# Side-chain changes in a minibinder against the acetyltransferase YpeA

The site considered here on the acetyltransferase YpeA poses a problem of mixed chemistry. A helix exposes isoleucine, alanine and leucine among lysine, arginine and glutamate, so a binder must cover nonpolar surface while accommodating the charges around it.

The target sequence is: MKIRPFETRDTDEVIMLWEACALTRPWNNPALDIQRKSALDDDLFLVGEKDGMIAGTVMAGYEGHRGWINYLAVAPSARHCGLGKQLMINVEARLLELGCPKINLQIRHGNDAVIAFYEAIGFSTDACVSMGKRLIPDA

The starting minibinder, of 91 residues, is: GKERFVFAVDKNNNVTQVGTSPSAAKGYDSITIDLDSEDEGRVRITYKALGGSDDDAITADVELSAARQERLKPHLLELARIFLRFVKASQ

A model of the two together, with the target as the first chain:
């Protein structure tokens, strides 16, 4: 099993994986998300390969104040391999190398399984409100 | 080039940098961070429980170029602490 930066040839498999993991939404275009992230060229968009196939992803960012995690995905067929943890240690090492002091992320209300995953690897809930504003519609 | 950094882990999960040789962590669980700057570059992080065998060691590999490994060096204690958290989450 190999964890590496995303490459353009991975695009179709990554989108299929995100769809299978219910990470795509009608108001977000996954191909545009990939295009925008690839243009940053920051080696923080990682894929996990198993047997020559994409079995996991993580899309991270560092804006100079906080690291961010989006699109952490693990194929159902690969969920007993520890791939999610391996993806996260790789991202955290890369963020640490950049001097990132703290990582933030958002979890949909009621997703207790995902909350438990991140708590187990050292995340805790911040006492704050999450707010968003759409600038460009994808649809 | 290759460089090795060794960290001792006590029973309360406190992590202390103790040297560059495996014997520096004698009497403790250990975390070893190996920096290999050849080719694409590799950082290997290994946890080994006191009294455990090499076959029971838990390892993570991170591909980082030599230049990025140099930027990581000031943070190796924090990297060891991060990895310990992942190890304990697996148990």
């Amino acid at each position: 099993m190999k964890i590496r930066p995303f490459e353009t040839r991975d695009t179709d498999e990554v989108i299929m994986l995100w769809e299978a993991c219910a990470l795509t939404r009608p108001w977000n275009n996954p191909a545009l998300d990939i295009q925008r992230k690839s243009a940053l060229d920051d080696d923080l968009f990682l894929v996990g390969e198993k047997d020559g196939m994409i079995a996991g992803t993580v899309m991270a960012g560092y804006e100079g104040h906080r690291g961010w995690i989006n699109y952490l995905a693990v194929a159902p067929s690969a969920r007993h391999c520890g791939l999610g943890k391996q993806l996260m240690i790789n991202v955290e090492a890369r963020l640490l190398e950049l001097g990132c002091p703290k990582i933030n992320l958002q979890i949909r209300h009621g997703n207790d399984a995902v909350i438990a995953f991140y708590e187990a690897i050292g995340f805790s809930t911040d006492a704050c409100v999450s707010m968003g504003k759409r600038l460009i519609p994808d649809a | 080039g290759k460089e090795r950094f060794v960290f001792a882990v006590d029973k309360n999960n406190n992590v202390t940098q103790v040297g560059t040789s495996p014997s520096a962590a004698k009497g403790y669980d250990s975390i070893t961070i190996d920096l290999d700057s050849e080719d694409e570059g590799r950082v290997r992080i290994t946890y080994k429980a006191l009294g455990g065998s090499d076959d029971d060691a838990i390892t993570a590999d991170v591909e980082l170029s030599a230049a990025r490994q140099e930027r990581l060096k000031p943070h190796l204690l924090e990297l060891a602490r991060i990895f310990l958290r992942f190890v304990k989450a697996s148990q």

Every structure, gain, loss and neutral effect described here is estimated by computation rather than measured. Each variant is made from, and compared with, the best design so far, called the reference. Residues belong to the binder unless assigned to the target.

## Thr59 to Ile and Leu79 to Ala

Changing Thr59 to Ile and Leu79 to Ala gives a variant that ranks far below the starting design. Position 59, in the fifth strand, has no persistent target contact in either form. Leu79, in the second helix, rests against target Ala93 and Leu96, whereas alanine only grazes the latter. Lost nonpolar packing is the likelier cause.

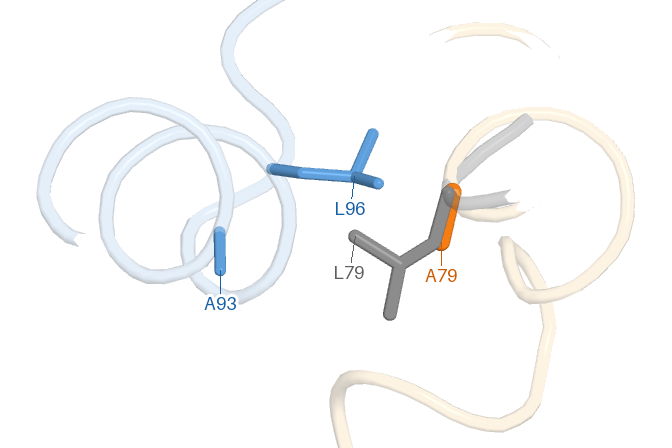
Leu79 to Ala beside target Ala93 and Leu96, with the old side chain gray, the new one orange and target residues blue. The close-ups each come from a single predicted structure, whose polar contacts are dashed; the text goes by what most predictions agree on, which may be fewer bonds.

## Leu64 to Gln and His75 to Phe

Two loop changes, Leu64 to Gln and His75 to Phe, are together predicted to be harmful. Gln64, like leucine, makes only glancing contact. Phe75 retains target Leu96 and reaches target Gly99, but Ile82 loses target Glu92. The added aromatic contact apparently fails to offset costs elsewhere.

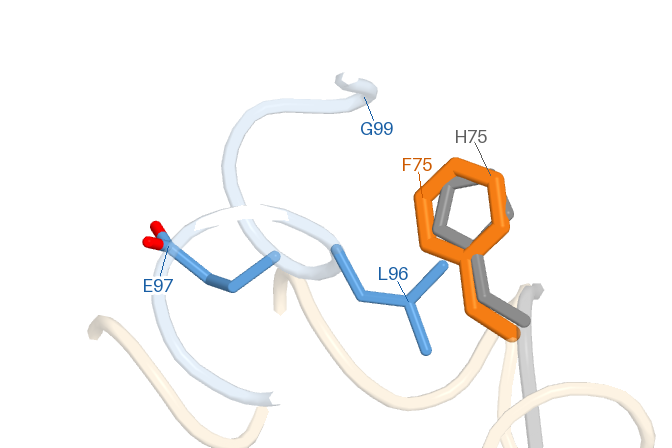
His75 to Phe near target Leu96, Glu97 and Gly99.

## Glu63 to Gln and Arg68 to Leu

With Glu63 changed to Gln and Arg68 to Leu, the design underperforms severely in silico. In the reference, Glu63 has a backbone hydrogen bond with target Arg94, and Arg68, in the first helix, forms salt bridges with target Asp43 and Glu97. The variant cannot be placed reliably, perhaps because leucine cannot pair with these acids.

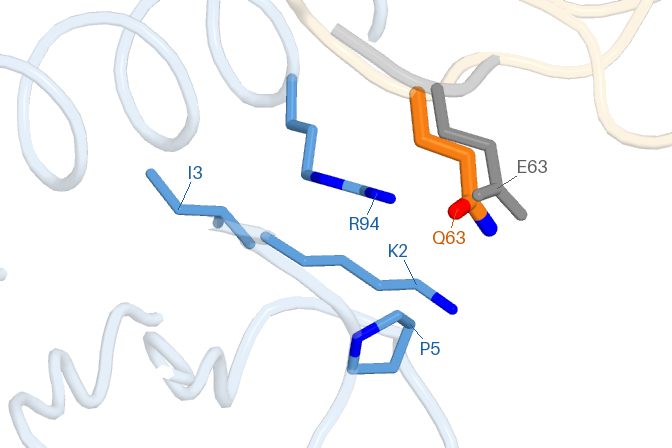
Glu63 to Gln with target Lys2, Ile3, Pro5 and Arg94.

## Asp61 to Asn and Leu79 to Lys

Asp61 to Asn with Leu79 to Lys is predicted to destabilize the complex greatly, and no dependable arrangement emerges. Asparagine could in principle keep the backbone hydrogen bond from position 61 to target Asn90. Suspicion therefore falls on lysine, which brings charge to the nonpolar patch at target Ala93 and Leu96.

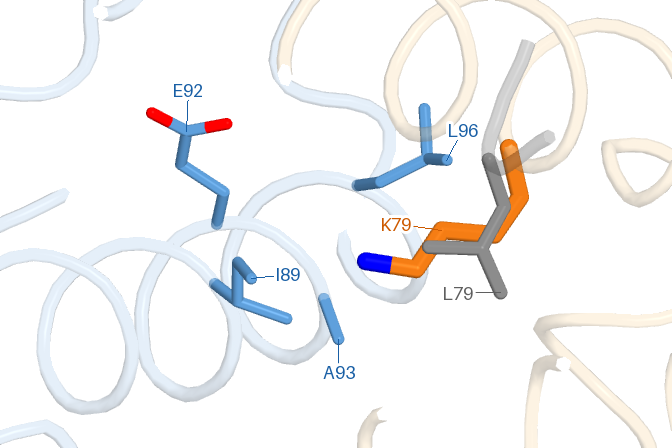
Leu79 to Lys with target Ile89, Glu92, Ala93 and Leu96.

## Leu64 to Ile and Arg71 to Tyr

The variant carrying Leu64 to Ile and Arg71 to Tyr ranks much lower. Ile64 gains packing against target Ala93. Tyr71, in the first helix, still lies against target Glu97 but lacks arginine's salt bridge, suggesting that contact alone does not replace charge pairing.

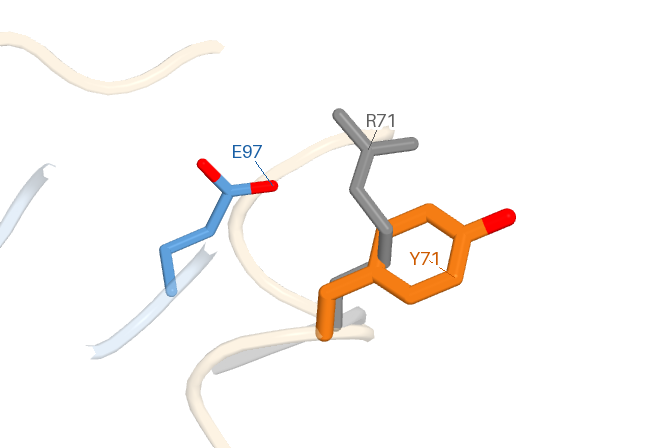
Arg71 to Tyr beside target Glu97.

## Phe83 to Met and Arg85 to Phe

Phe83 to Met and Arg85 to Phe are jointly predicted to be harmless, though without benefit, and are not retained. Both second-helix positions keep their partners: target Ile89 for Met83, and target Ile121 and Gly122 for Phe85. Leu64 also settles against target Arg94. Position 85 seems not to require a charge.

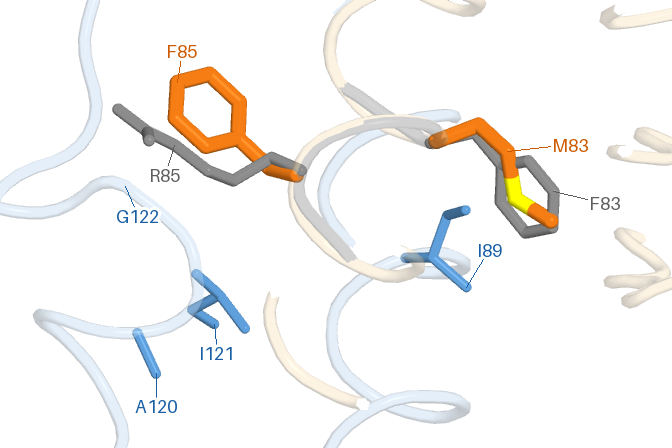
Arg85 to Phe and Phe83 to Met with target Ile89, Ala120, Ile121 and Gly122.

## Leu72 to Asn and Arg85 to Gln

A steep fall in rank follows Leu72 to Asn and Arg85 to Gln, leaving the binder's placement uncertain. In the reference, Leu72 extends from the first helix onto target Leu96 and Glu97. A polar amide probably covers this surface poorly, although Gln85 may contribute to the loss.

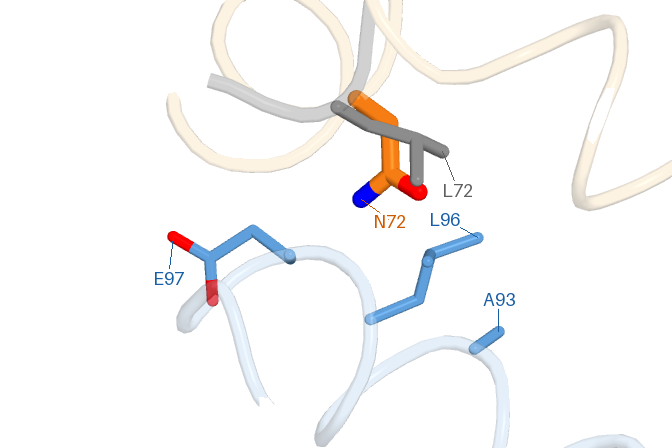
Leu72 to Asn near target Ala93, Leu96 and Glu97.

## Arg68 to Tyr and Arg85 to Thr

Combining Arg68 to Tyr with Arg85 to Thr is predicted to be very harmful. Tyrosine cannot reproduce the salt bridges to target Asp43 and Glu97, and threonine is short and generally unfavorable in helices. Without a trustworthy model of the complex, either explanation remains possible.

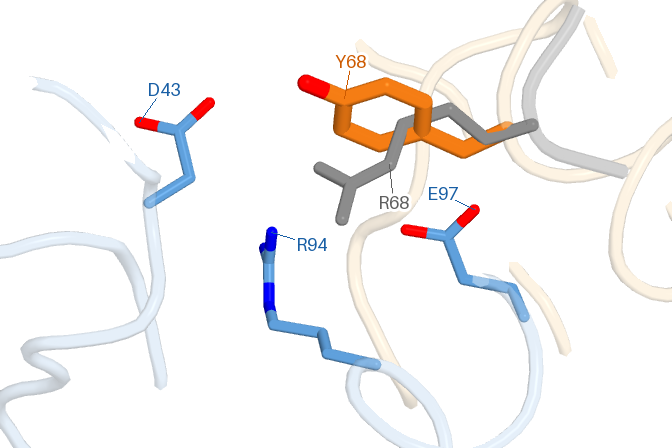
Arg68 to Tyr with target Asp43, Arg94 and Glu97.

## Leu79 to Arg and Ala89 to Gly

Leu79 to Arg with Ala89 to Gly ranks far lower and yields no reliable binding geometry. Charge again replaces the leucine facing target Ala93 and Leu96. Ala89 has a backbone hydrogen bond with target Lys85 and touches target Ala120; glycine removes its methyl group and may fray the helix end.

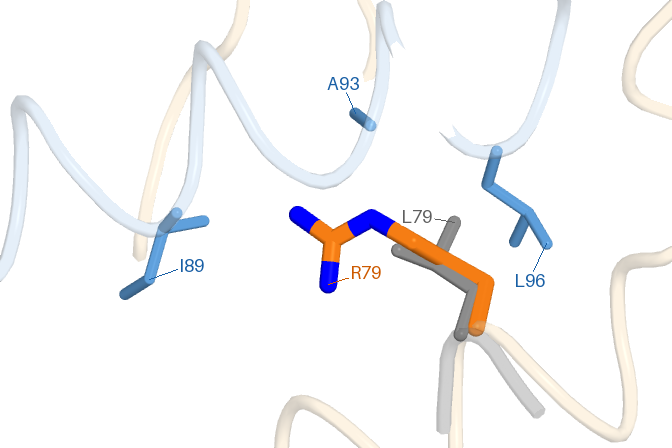
Leu79 to Arg near target Ile89, Ala93 and Leu96.

## Glu63 to Asp and His75 to Arg

With Glu63 to Asp and His75 to Arg, the variant outperforms the starting design in silico and becomes the reference. Asp63 preserves the backbone hydrogen bond with target Arg94, and Arg75 lies against target Leu96 as histidine does. These unchanged contacts do not explain the gain.

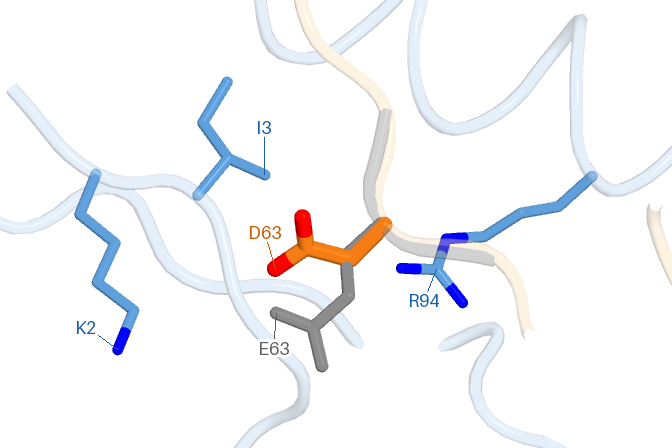
Glu63 to Asp with target Lys2, Ile3 and Arg94.

## Arg71 to Met and Phe83 to Ile

Arg71 to Met and Phe83 to Ile together rank below the new reference. Methionine keeps contact with target Glu97 but forfeits the salt bridge. Ile83 still meets target Ile89, while Ala89 loses its backbone hydrogen bond with target Lys85. Either polar loss could matter.

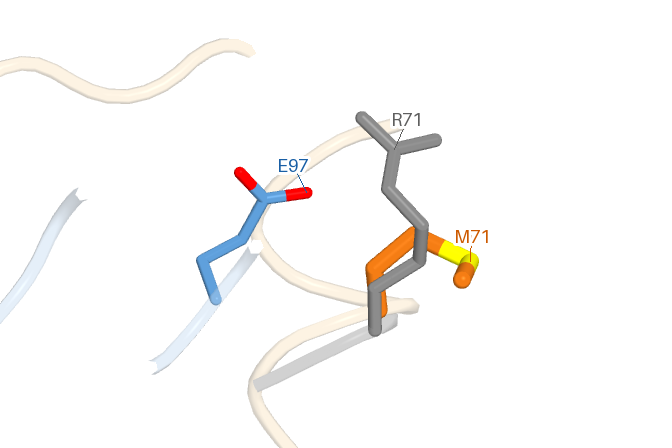
Arg71 to Met beside target Glu97.

## Arg68 to Asn and Leu72 to Arg

Strong destabilization of the complex is predicted for Arg68 to Asn with Leu72 to Arg. Arg72 forms a salt bridge with target Glu97 but leaves target Leu96, and positions 68 and 71 lose their salt bridges. Along the fifth strand, Asp63 pairs with target Arg94 and takes over from Asp61 in bonding to target Asn90. The new pairings seem a poor substitute for the original network.

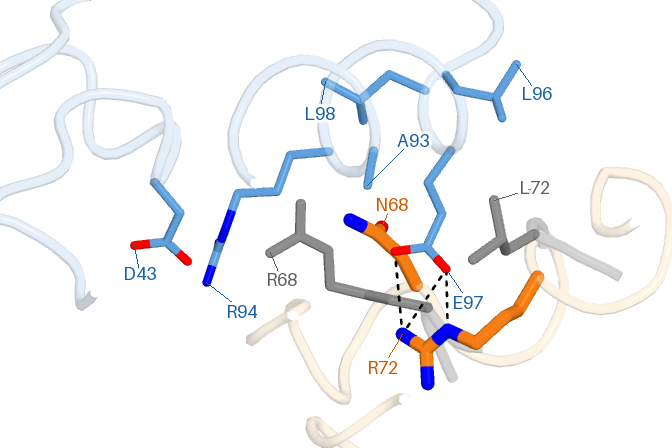
Arg68 to Asn and Leu72 to Arg among target Asp43, Arg94, Leu96 and Glu97.

## Val43 to Ile and Ile45 to Leu

Val43 to Ile with Ile45 to Leu is predicted to be helpful, and both fourth-strand changes are carried forward. Neither original residue contacts the target consistently. Leu45 now reaches target Ile89, which Phe83 ceases to pack against, while Ile43 stays out of the interface. The gain may reflect the new contact or better packing within the binder.

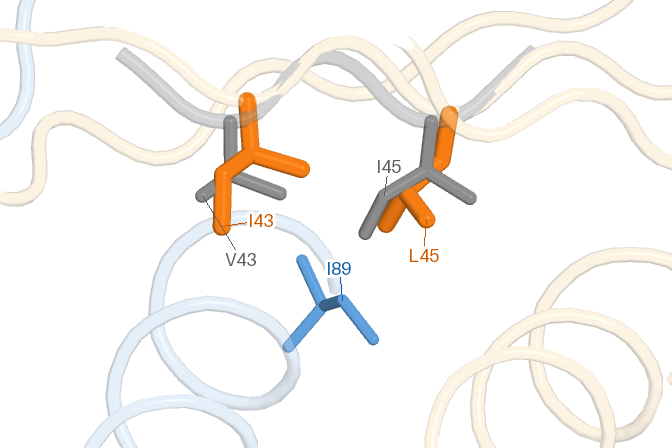
Ile45 to Leu and Val43 to Ile with target Ile89.

## Leu45 to Asn and Arg85 to Lys

Changing Leu45 to Asn and Arg85 to Lys makes the design underperform badly in silico, with no credible placement on the target. Lysine conserves the charge beside target Ile121, whereas asparagine puts an amide where leucine covers target Ile89. That polarity mismatch is the more plausible cause.

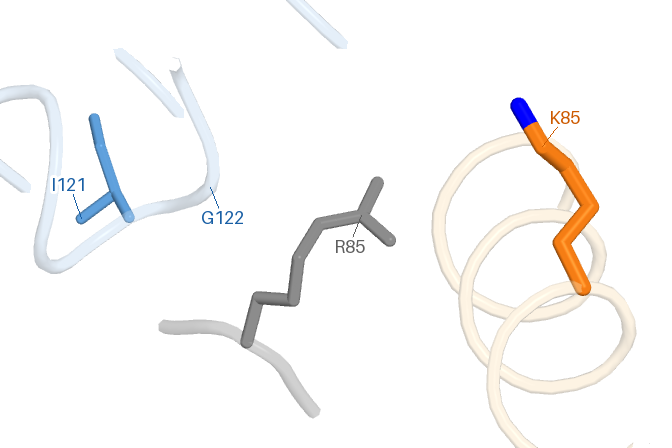
Arg85 to Lys, overlaid on the earlier design's pose, near target Ile121 and Gly122.

## Ala60 to Tyr and Asp63 to Tyr

The variant with Ala60 to Tyr and Asp63 to Tyr ranks higher and becomes the reference. Where alanine merely brushes target Ile89, Tyr60 spreads over target Lys85, Gln86 and Ile89. Tyr63 lies against target Lys2 and Ile3, with backbone hydrogen bonds to target Asn90 and Arg94. Arg68 gives up target Asp43 but gains packing against target Arg94 and a hydrogen bond to its backbone. Broader coverage by the fifth strand probably helps, though neither ring can be credited alone.

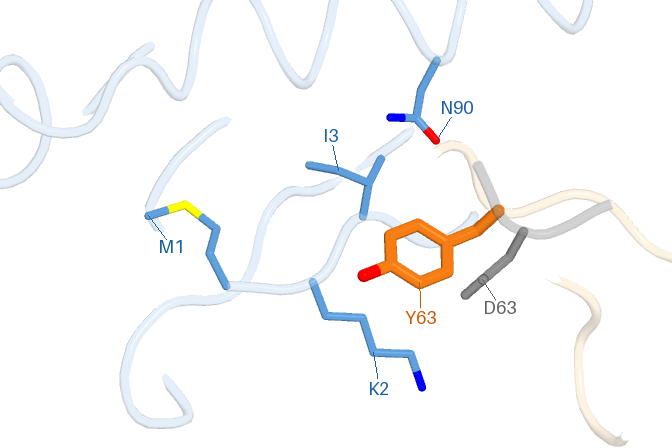
Asp63 to Tyr with target Met1, Lys2, Ile3 and Asn90.

## Glu40 to Arg and Val62 to Met

Glu40 to Arg with Val62 to Met is predicted to be highly harmful. The charge reversal removes a loop salt bridge to target Lys2. Met62 keeps target Ala93 but shifts from target Ile89 to Asn90. Leu45 also loses target Ile89, Tyr60 loses target Lys85, and Asp61 loses its backbone hydrogen bond. The longer side chain may displace the strand, at a cost that new Tyr60 hydrogen bonds and a restored bridge from Arg68 to target Asp43 do not repay.

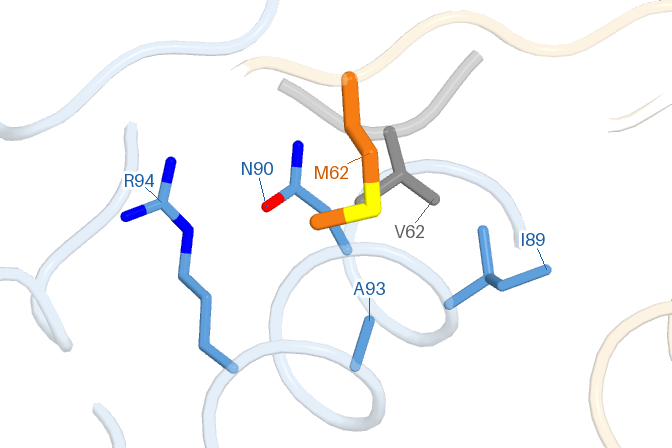
Val62 to Met with target Ile89, Asn90, Ala93 and Arg94.

## The resulting design and the preferences of the site

The best design carries Val43 to Ile, Ile45 to Leu, Ala60 to Tyr, Glu63 to Tyr (by way of Asp) and His75 to Arg. It ranks far above the start, and its interface is predicted with confidence.

Its sequence is: GKERFVFAVDKNNNVTQVGTSPSAAKGYDSITIDLDSEDEGRIRLTYKALGGSDDDAITYDVYLSAARQERLKPRLLELARIFLRFVKASQ

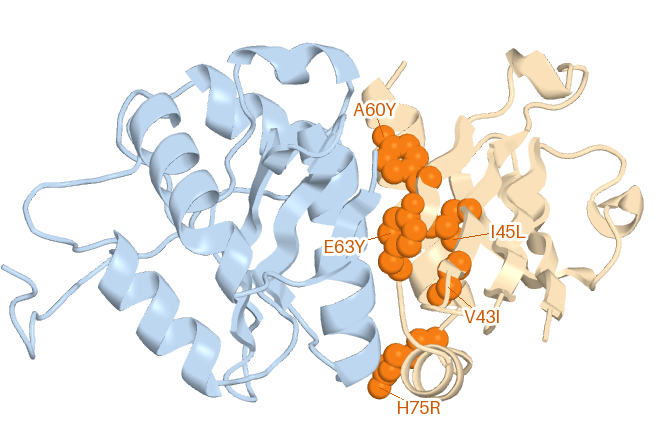
The final complex, with the target pale blue, the binder pale orange and side chains that differ from the start as orange spheres.

The predictions favor nonpolar cover along the target helix: Leu45 and Val62 over target Ile89, Leu79 over target Ala93, and both Leu72 and Leu79 over target Leu96. Phe86, never varied, spans target Lys85, Met88, Ile89, Glu92 and Ile121. Around this center, they favor tyrosines at 60 and 63, backbone hydrogen bonds from the fifth strand, and complementary charges, with Arg68 and Arg71 facing target Glu97 and Glu40 facing target Lys2. Positions 83 and 85 tolerate methionine and phenylalanine together.

Because the changes come in pairs, individual preferences remain inferences. With that caution, the predictions argue against polar or charged residues at 45, 72 and 79, a very small side chain at 79, loss of positive charge at 68 or 71, and a longer residue at 62 combined with charge reversal at 40.